A surface rich in methionine, leucine and phenylalanine poses a problem of shape and solvation: a binder has to cover the nonpolar side chains while leaving the polar groups around them with partners or with water. The site considered here, on the bacterial sulfur reduction protein DsrE, was such a surface, a largely hydrophobic helical face flanked by a strand and loops. The binder was a nanobody of 116 residues. No binding measurements entered this work, and every structure and outcome was predicted.

Target sequence: MSEEKEKIVFVATHAGEDPERATFPLMLANAAQSMDMEAVVVLQGDGVYLAKKGYADDITFPGLTPLKQLVENYVANGGKFLT

Starting nanobody: QVQLQESGGGLVQAGGSLRLSCVASGRSIENLVMVWFRQAPGKERKFVAAIFRGLTFYAESVKGRFTISRDNAKNTVHLQMNSLKPEDTAVYYCHSFDGATQAKYWGKGTQVTVSS

Residues were numbered sequentially along each chain, without an antibody numbering scheme. In the starting model, CDR1 and CDR2 lay against target F24, M27 and L28, CDR3 reached target N30, S34, T65 and Q69, and framework residues met target I8, M35 and M37. Each trial modified the best design so far, called the incumbent, and was compared with it.

## Trial 1: F52W

As a result of F52W, predicted affinity fell sharply. In CDR2, F52 had rested among target F24, M27, L28 and L64, whereas the tryptophan variant could not be placed reliably. The larger indole ring probably did not fit that space, and the starting design remained the incumbent.

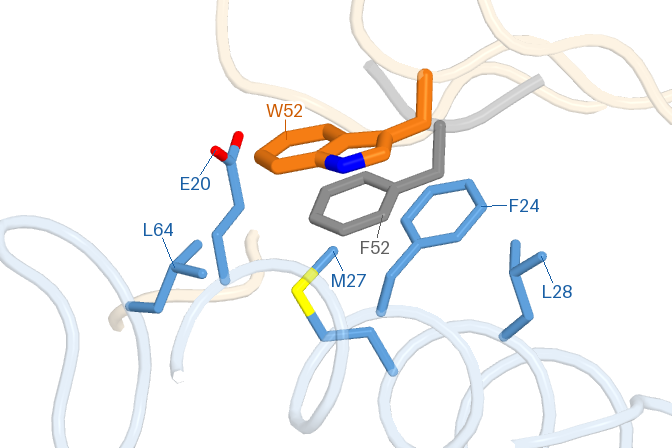
F52W is shown with target E20, F24, M27, L28 and L64, with the old side chain gray, the new one orange and target residues blue. Each close-up shows one of several predicted models, with close polar atoms joined by dashes; only those that persist from model to model count as bonds in the text.

## Trial 2: F57M

Variant F57M behaved in the model as a binder about equivalent to the incumbent. The CDR2 phenylalanine had only grazed target V9 and F10, while the flexible methionine settled against I8 and F10 on the same strand. Closer contact brought no clear advantage, so F57 stayed.

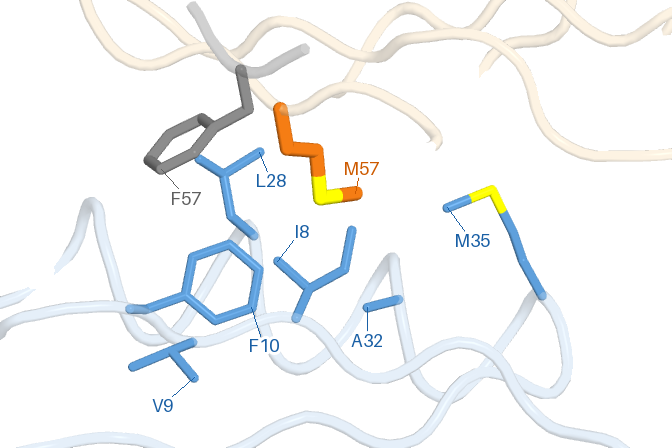
F57M is shown with target I8, V9, F10 and L28.

## Trial 3: R53L

Swapping in R53L was predicted to leave a much weaker binder. R53 in CDR2 had formed a salt bridge with target E20 and leaned on target F24; with leucine, no dependable complex emerged. Leucine offered hydrocarbon but no charge, which suggested that the ion pair mattered. R53 was retained.

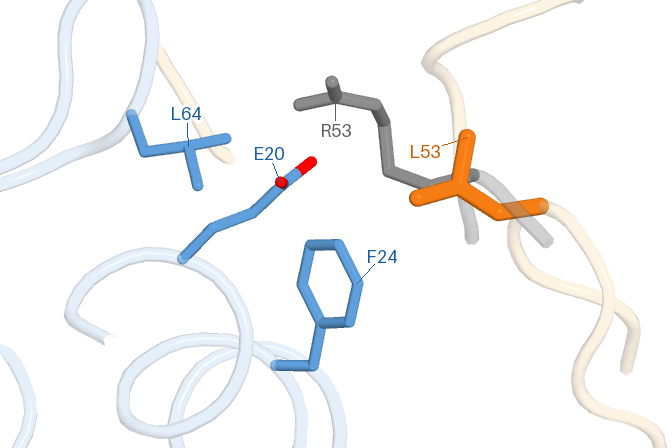
R53L is shown with target E20, F24 and L64.

## Trial 4: L55Q

As a result of L55Q, predicted affinity held roughly steady. Glutamine lay against target F24 and L28, just as leucine had. Its methylene groups may have supplied enough nonpolar surface at this CDR2 position, but the replacement was not adopted.

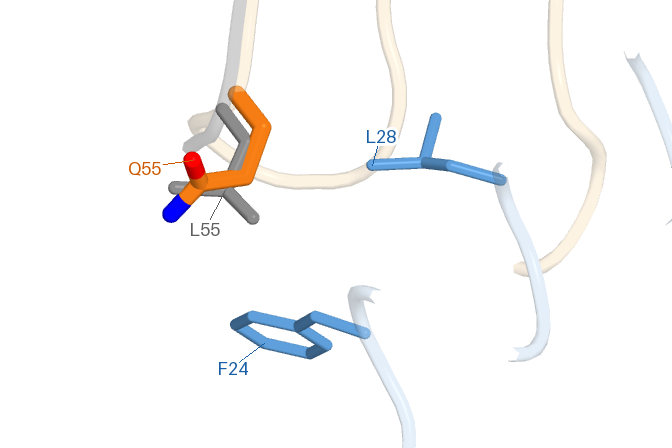
L55Q is shown with target F24 and L28.

## Trial 5: V33R

Variant V33R behaved in the model as a severely compromised binder and was discarded. V33 in CDR1 had sat against M27, L28 and A31 of the target helix, and the variant had no credible bound arrangement. Arginine presumably brought too much length, as well as a charge, to this nonpolar patch.

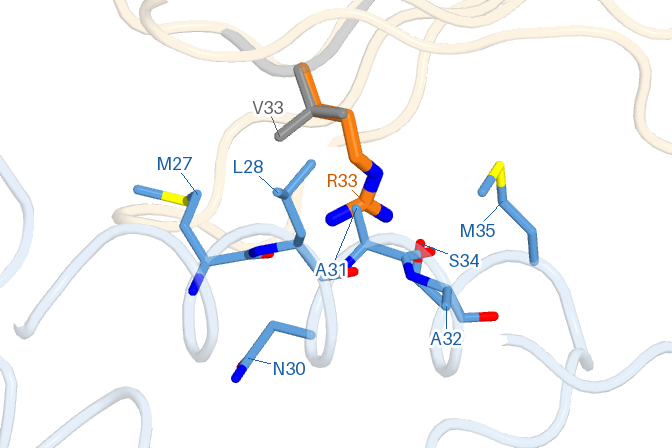
V33R is laid onto the incumbent's pose beside target M27, L28, N30 and A31.

## Trial 6: V35K

Swapping in V35K left a far weaker predicted binder, so valine stayed. This framework residue had touched the target methionine M35, but with lysine the binding geometry became uncertain. A likely cost was stripping water from an ammonium group with no acidic partner beside it.

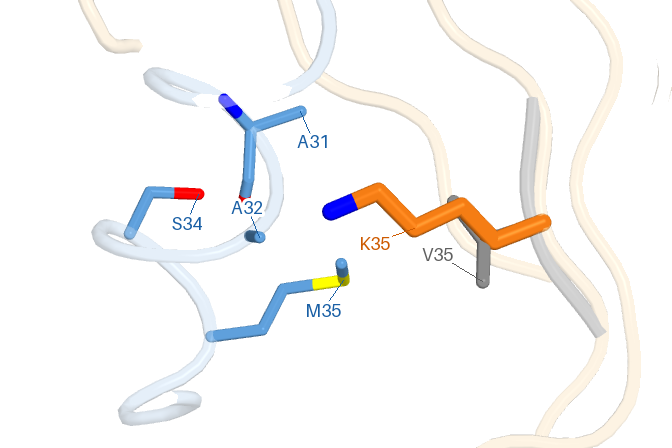
V35K is laid onto the incumbent's pose beside target A31, A32, S34 and M35.

## Trial 7: V33L

As a result of V33L, computed affinity dropped steeply. The valine contacts with target M27, L28 and A31 gave way to an unreliable model, and the variant was set aside. Because leucine preserved the nonpolar character, size or shape was the more likely difficulty.

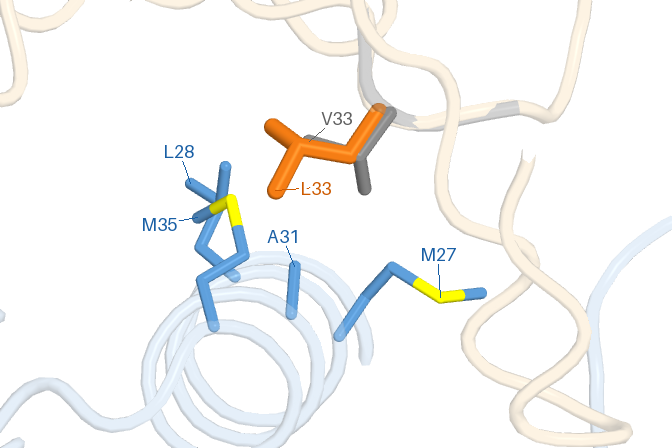
V33L is laid onto the incumbent's pose beside target M27, L28, A31 and M35.

## Trial 8: V33D and R53N

The variant carrying V33D and R53N behaved in the model as a badly compromised binder and was rejected. No trustworthy complex was obtained. Aspartate put a charge where valine had met target M27, L28 and A31, and neutral asparagine could not reproduce the salt bridge to target E20. Either change might have sufficed.

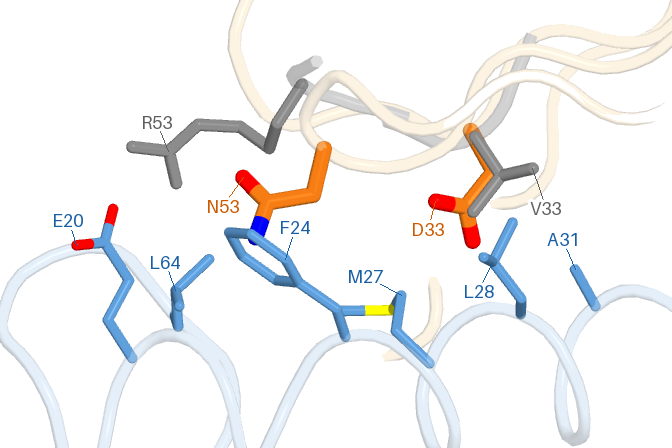
V33D and R53N are laid onto the incumbent's pose beside target E20, F24, M27, L28 and A31.

## Trial 9: V33L and F52L

Swapping in V33L and F52L was predicted to weaken binding greatly, and neither was kept. The original residues had shared target M27 and L28, while the variant found no convincing position. Since V33L alone had already caused a large loss, little could be learned about F52L.

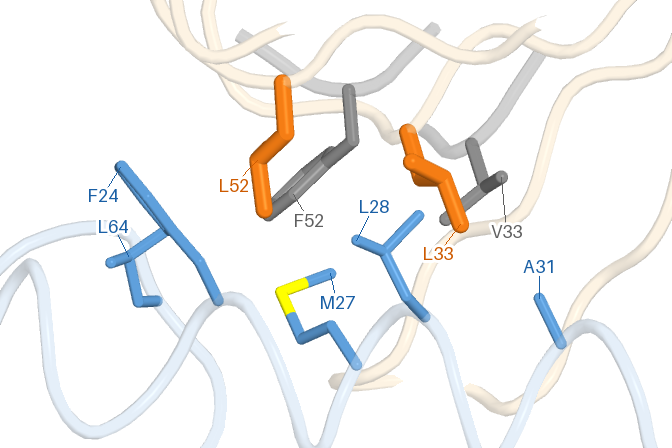
V33L and F52L are shown with target F24, M27, L28, A31 and L64.

## Trial 10: V33I

As a result of V33I, predicted affinity decreased greatly, and the incumbent stood. Isoleucine kept the beta branching of valine and added just one carbon, yet the complex could no longer be modelled with confidence. The space against target M27, L28 and A31 appeared to allow very little extra bulk.

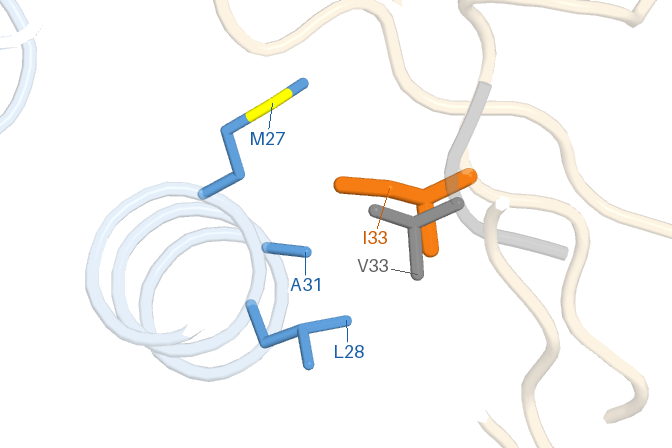
V33I is shown with target M27, L28 and A31.

## Trial 11: G99S

Variant G99S behaved in the model as a greatly improved binder. G99 in CDR3 had made a backbone hydrogen bond to target Q69; serine preserved it and added a hydrogen bond to target T65. Elsewhere, binder N31 gained packing against target G63 and L64, while binder V33 lost touch with target M27.

The small hydroxyl probably suited this polar edge of the site, and replacing glycine may also have steadied the loop. The G99S design became the incumbent.

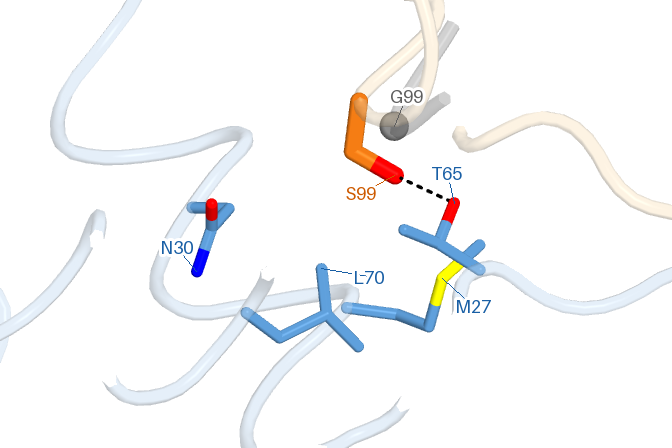
G99S is shown with target M27, N30, T65 and L70.

## Trial 12: H95L and F97Q

Swapping in H95L and F97Q, both in CDR3, left a much weaker predicted binder. Leucine maintained the histidine's contact with target M35, but glutamine reached only target A31 and S34, where phenylalanine had also covered N30. Binder S99 gained contact with target M27 but lost its backbone bond to target Q69, and binder F52 parted from target L64. Removing the broad ring may have unsettled the loop, although the effects of the two replacements could not be separated. Both were discarded.

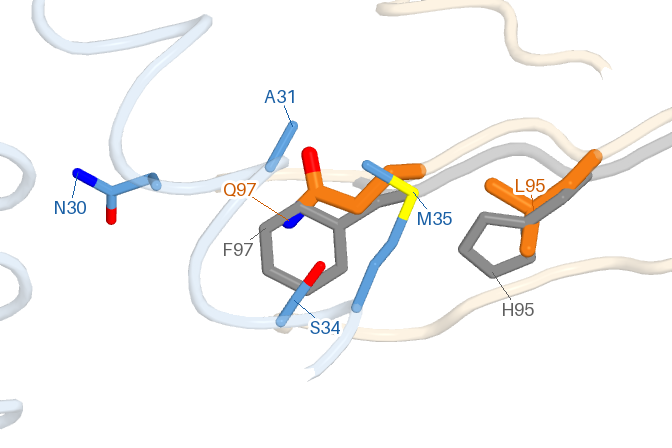
H95L and F97Q are shown with target N30, A31, S34 and M35.

## Trial 13: F52W and F97Y

As a result of F52W and F97Y, expected affinity fell far below that of the incumbent, which was retained. Both rings grew, one facing target F24, M27, L28 and L64 and the other target N30, A31 and S34, and no reliable complex remained. F52W had been damaging alone, so the tyrosine could not be judged.

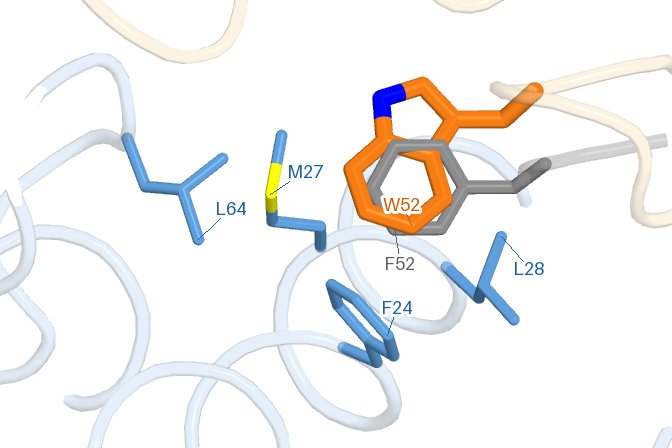
F52W is shown with target F24, M27, L28 and L64.

## Trial 14: F52I and G54T

The variant carrying F52I and G54T behaved in the model as an improved binder. Isoleucine kept the contacts with target F24, M27 and L28 but gave up L64. Nearby in CDR2, threonine brushed target R21 and F24, where glycine had made no lasting contact.

Packing shifted around them. Binder R53 picked up target L64, binder V33 exchanged target L28 for M27, binder F57 exchanged target L28 for I8, and binder V35 left target M35. An aromatic ring at position 52 was evidently dispensable in this setting, but neither replacement could be credited alone. Both joined G99S in the incumbent.

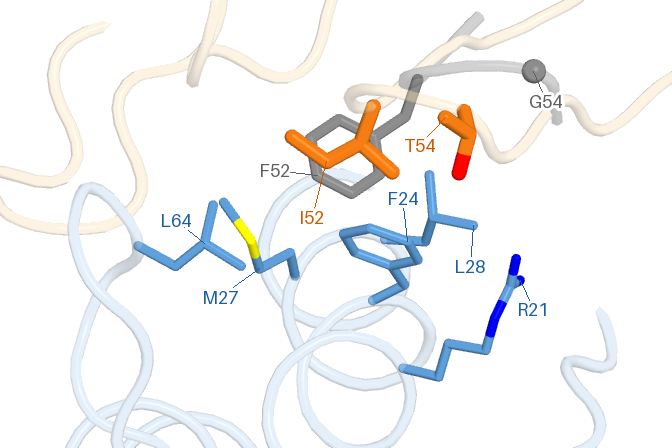
F52I and G54T are shown with target R21, F24, M27, L28 and L64.

## Trial 15: R53K and L55I

Swapping in R53K and L55I was predicted to leave a far weaker binder, and the pair was dropped. Lysine still touched target F24 but lost target L64 and the salt bridge to E20. Isoleucine also kept target F24 but lost L28, which binder F57 now contacted. Positive charge alone seemed unable to stand in for the reach and geometry of arginine, though L55I may have shared the blame.

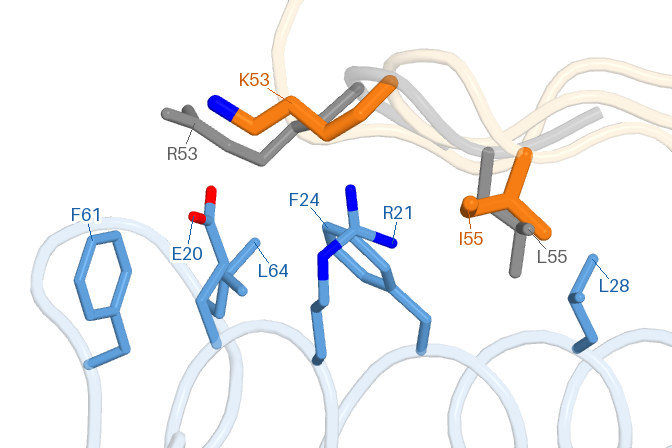
R53K and L55I are shown with target E20, F24, L28 and L64.

## Trial 16: V33I

As a result of V33I in this newer background, predicted affinity again fell sharply. This time a complex could be modelled: isoleucine added target L28 to the valine's contacts with M27 and A31, while binder L55 lost its hold on that same leucine. The extra carbon may have disturbed the neighbouring packing, and V33 was kept.

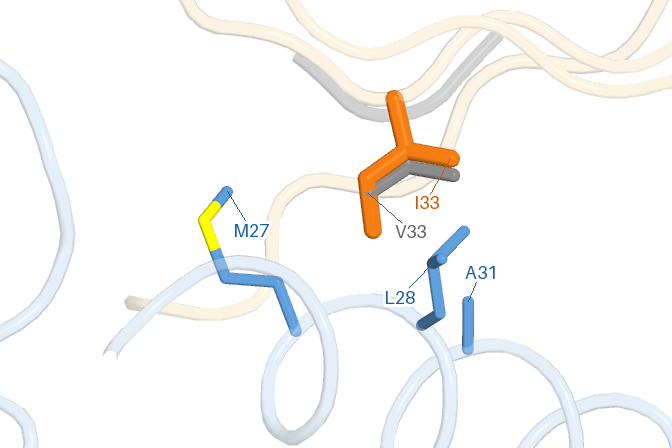
V33I is shown with target M27, L28 and A31.

## Trial 17: F57Y and S99G

The variant carrying F57Y and S99G behaved in the model as a heavily compromised binder and was rejected. Tyrosine kept target F10, traded I8 for L28 and hydrogen-bonded to the backbone of target V11. Glycine lost the serine's bond to target T65 and only skimmed T65 and Q69, while binder R53 left target L64. Undoing the beneficial G99S was a plausible cause, leaving the effect of tyrosine unresolved.

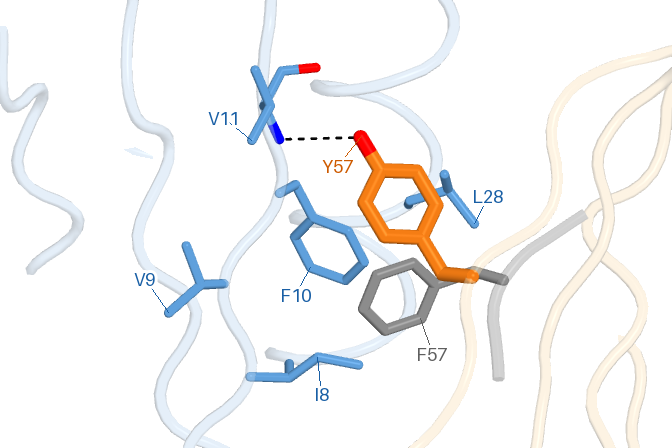
F57Y is shown with target I8, V9, F10, V11 and L28.

## Trial 18: F57K

Swapping in F57K left a stronger predicted binder. Like phenylalanine, lysine lay against target I8 and F10, but it also hydrogen-bonded to the backbone of target V9. Binder V33 regained target L28 and binder L55 gained target P25, while binder R53 lost target L64. The lysine's hydrocarbon stem probably preserved the packing as its amino group satisfied a carbonyl on the strand. F57K was carried forward.

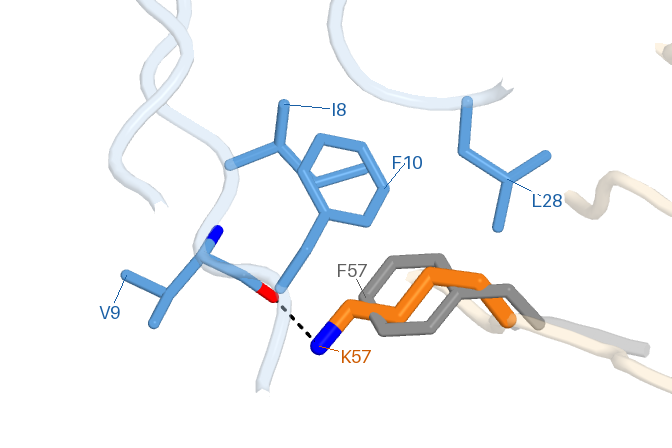
F57K is shown with target I8, V9, F10 and L28.

## The resulting design

The best design combined F52I, G54T, F57K and G99S. Its interface was modelled with confidence, and it was predicted to bind far better than the starting nanobody.

Final nanobody: QVQLQESGGGLVQAGGSLRLSCVASGRSIENLVMVWFRQAPGKERKFVAAIIRTLTKYAESVKGRFTISRDNAKNTVHLQMNSLKPEDTAVYYCHSFDSATQAKYWGKGTQVTVSS

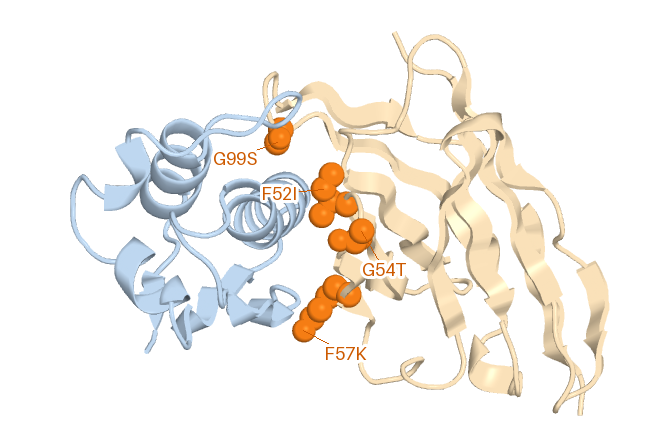
The whole final complex is shown with the target pale blue, the binder pale orange and the side chains that differ from the start as orange spheres.

## What the predictions favored

Against the target helix, the predictions favored closely fitted nonpolar side chains: valine at binder position 33, isoleucine at 52 (tested only with T54) and phenylalanine at 97. Binder position 55 accepted leucine or glutamine. Binder H95 and framework residues F37, F47 and W106 covered the adjoining patch of target I8, M35 and M37.

Around this core, they favored polar groups able to reach a specific partner: arginine at 53 for target E20, serine at 99 for target T65, and lysine at 57 for the backbone of target V9. Binder N31, A100 and K104 supplied further hydrogen bonds but were never varied.

The changes to avoid, on these predictions, were added bulk or charge at binder position 33, lysine at 35, tryptophan at 52 and removal of the arginine at 53. Even a conservative replacement could be costly over the helix, where fit appeared to matter more than added hydrophobic surface.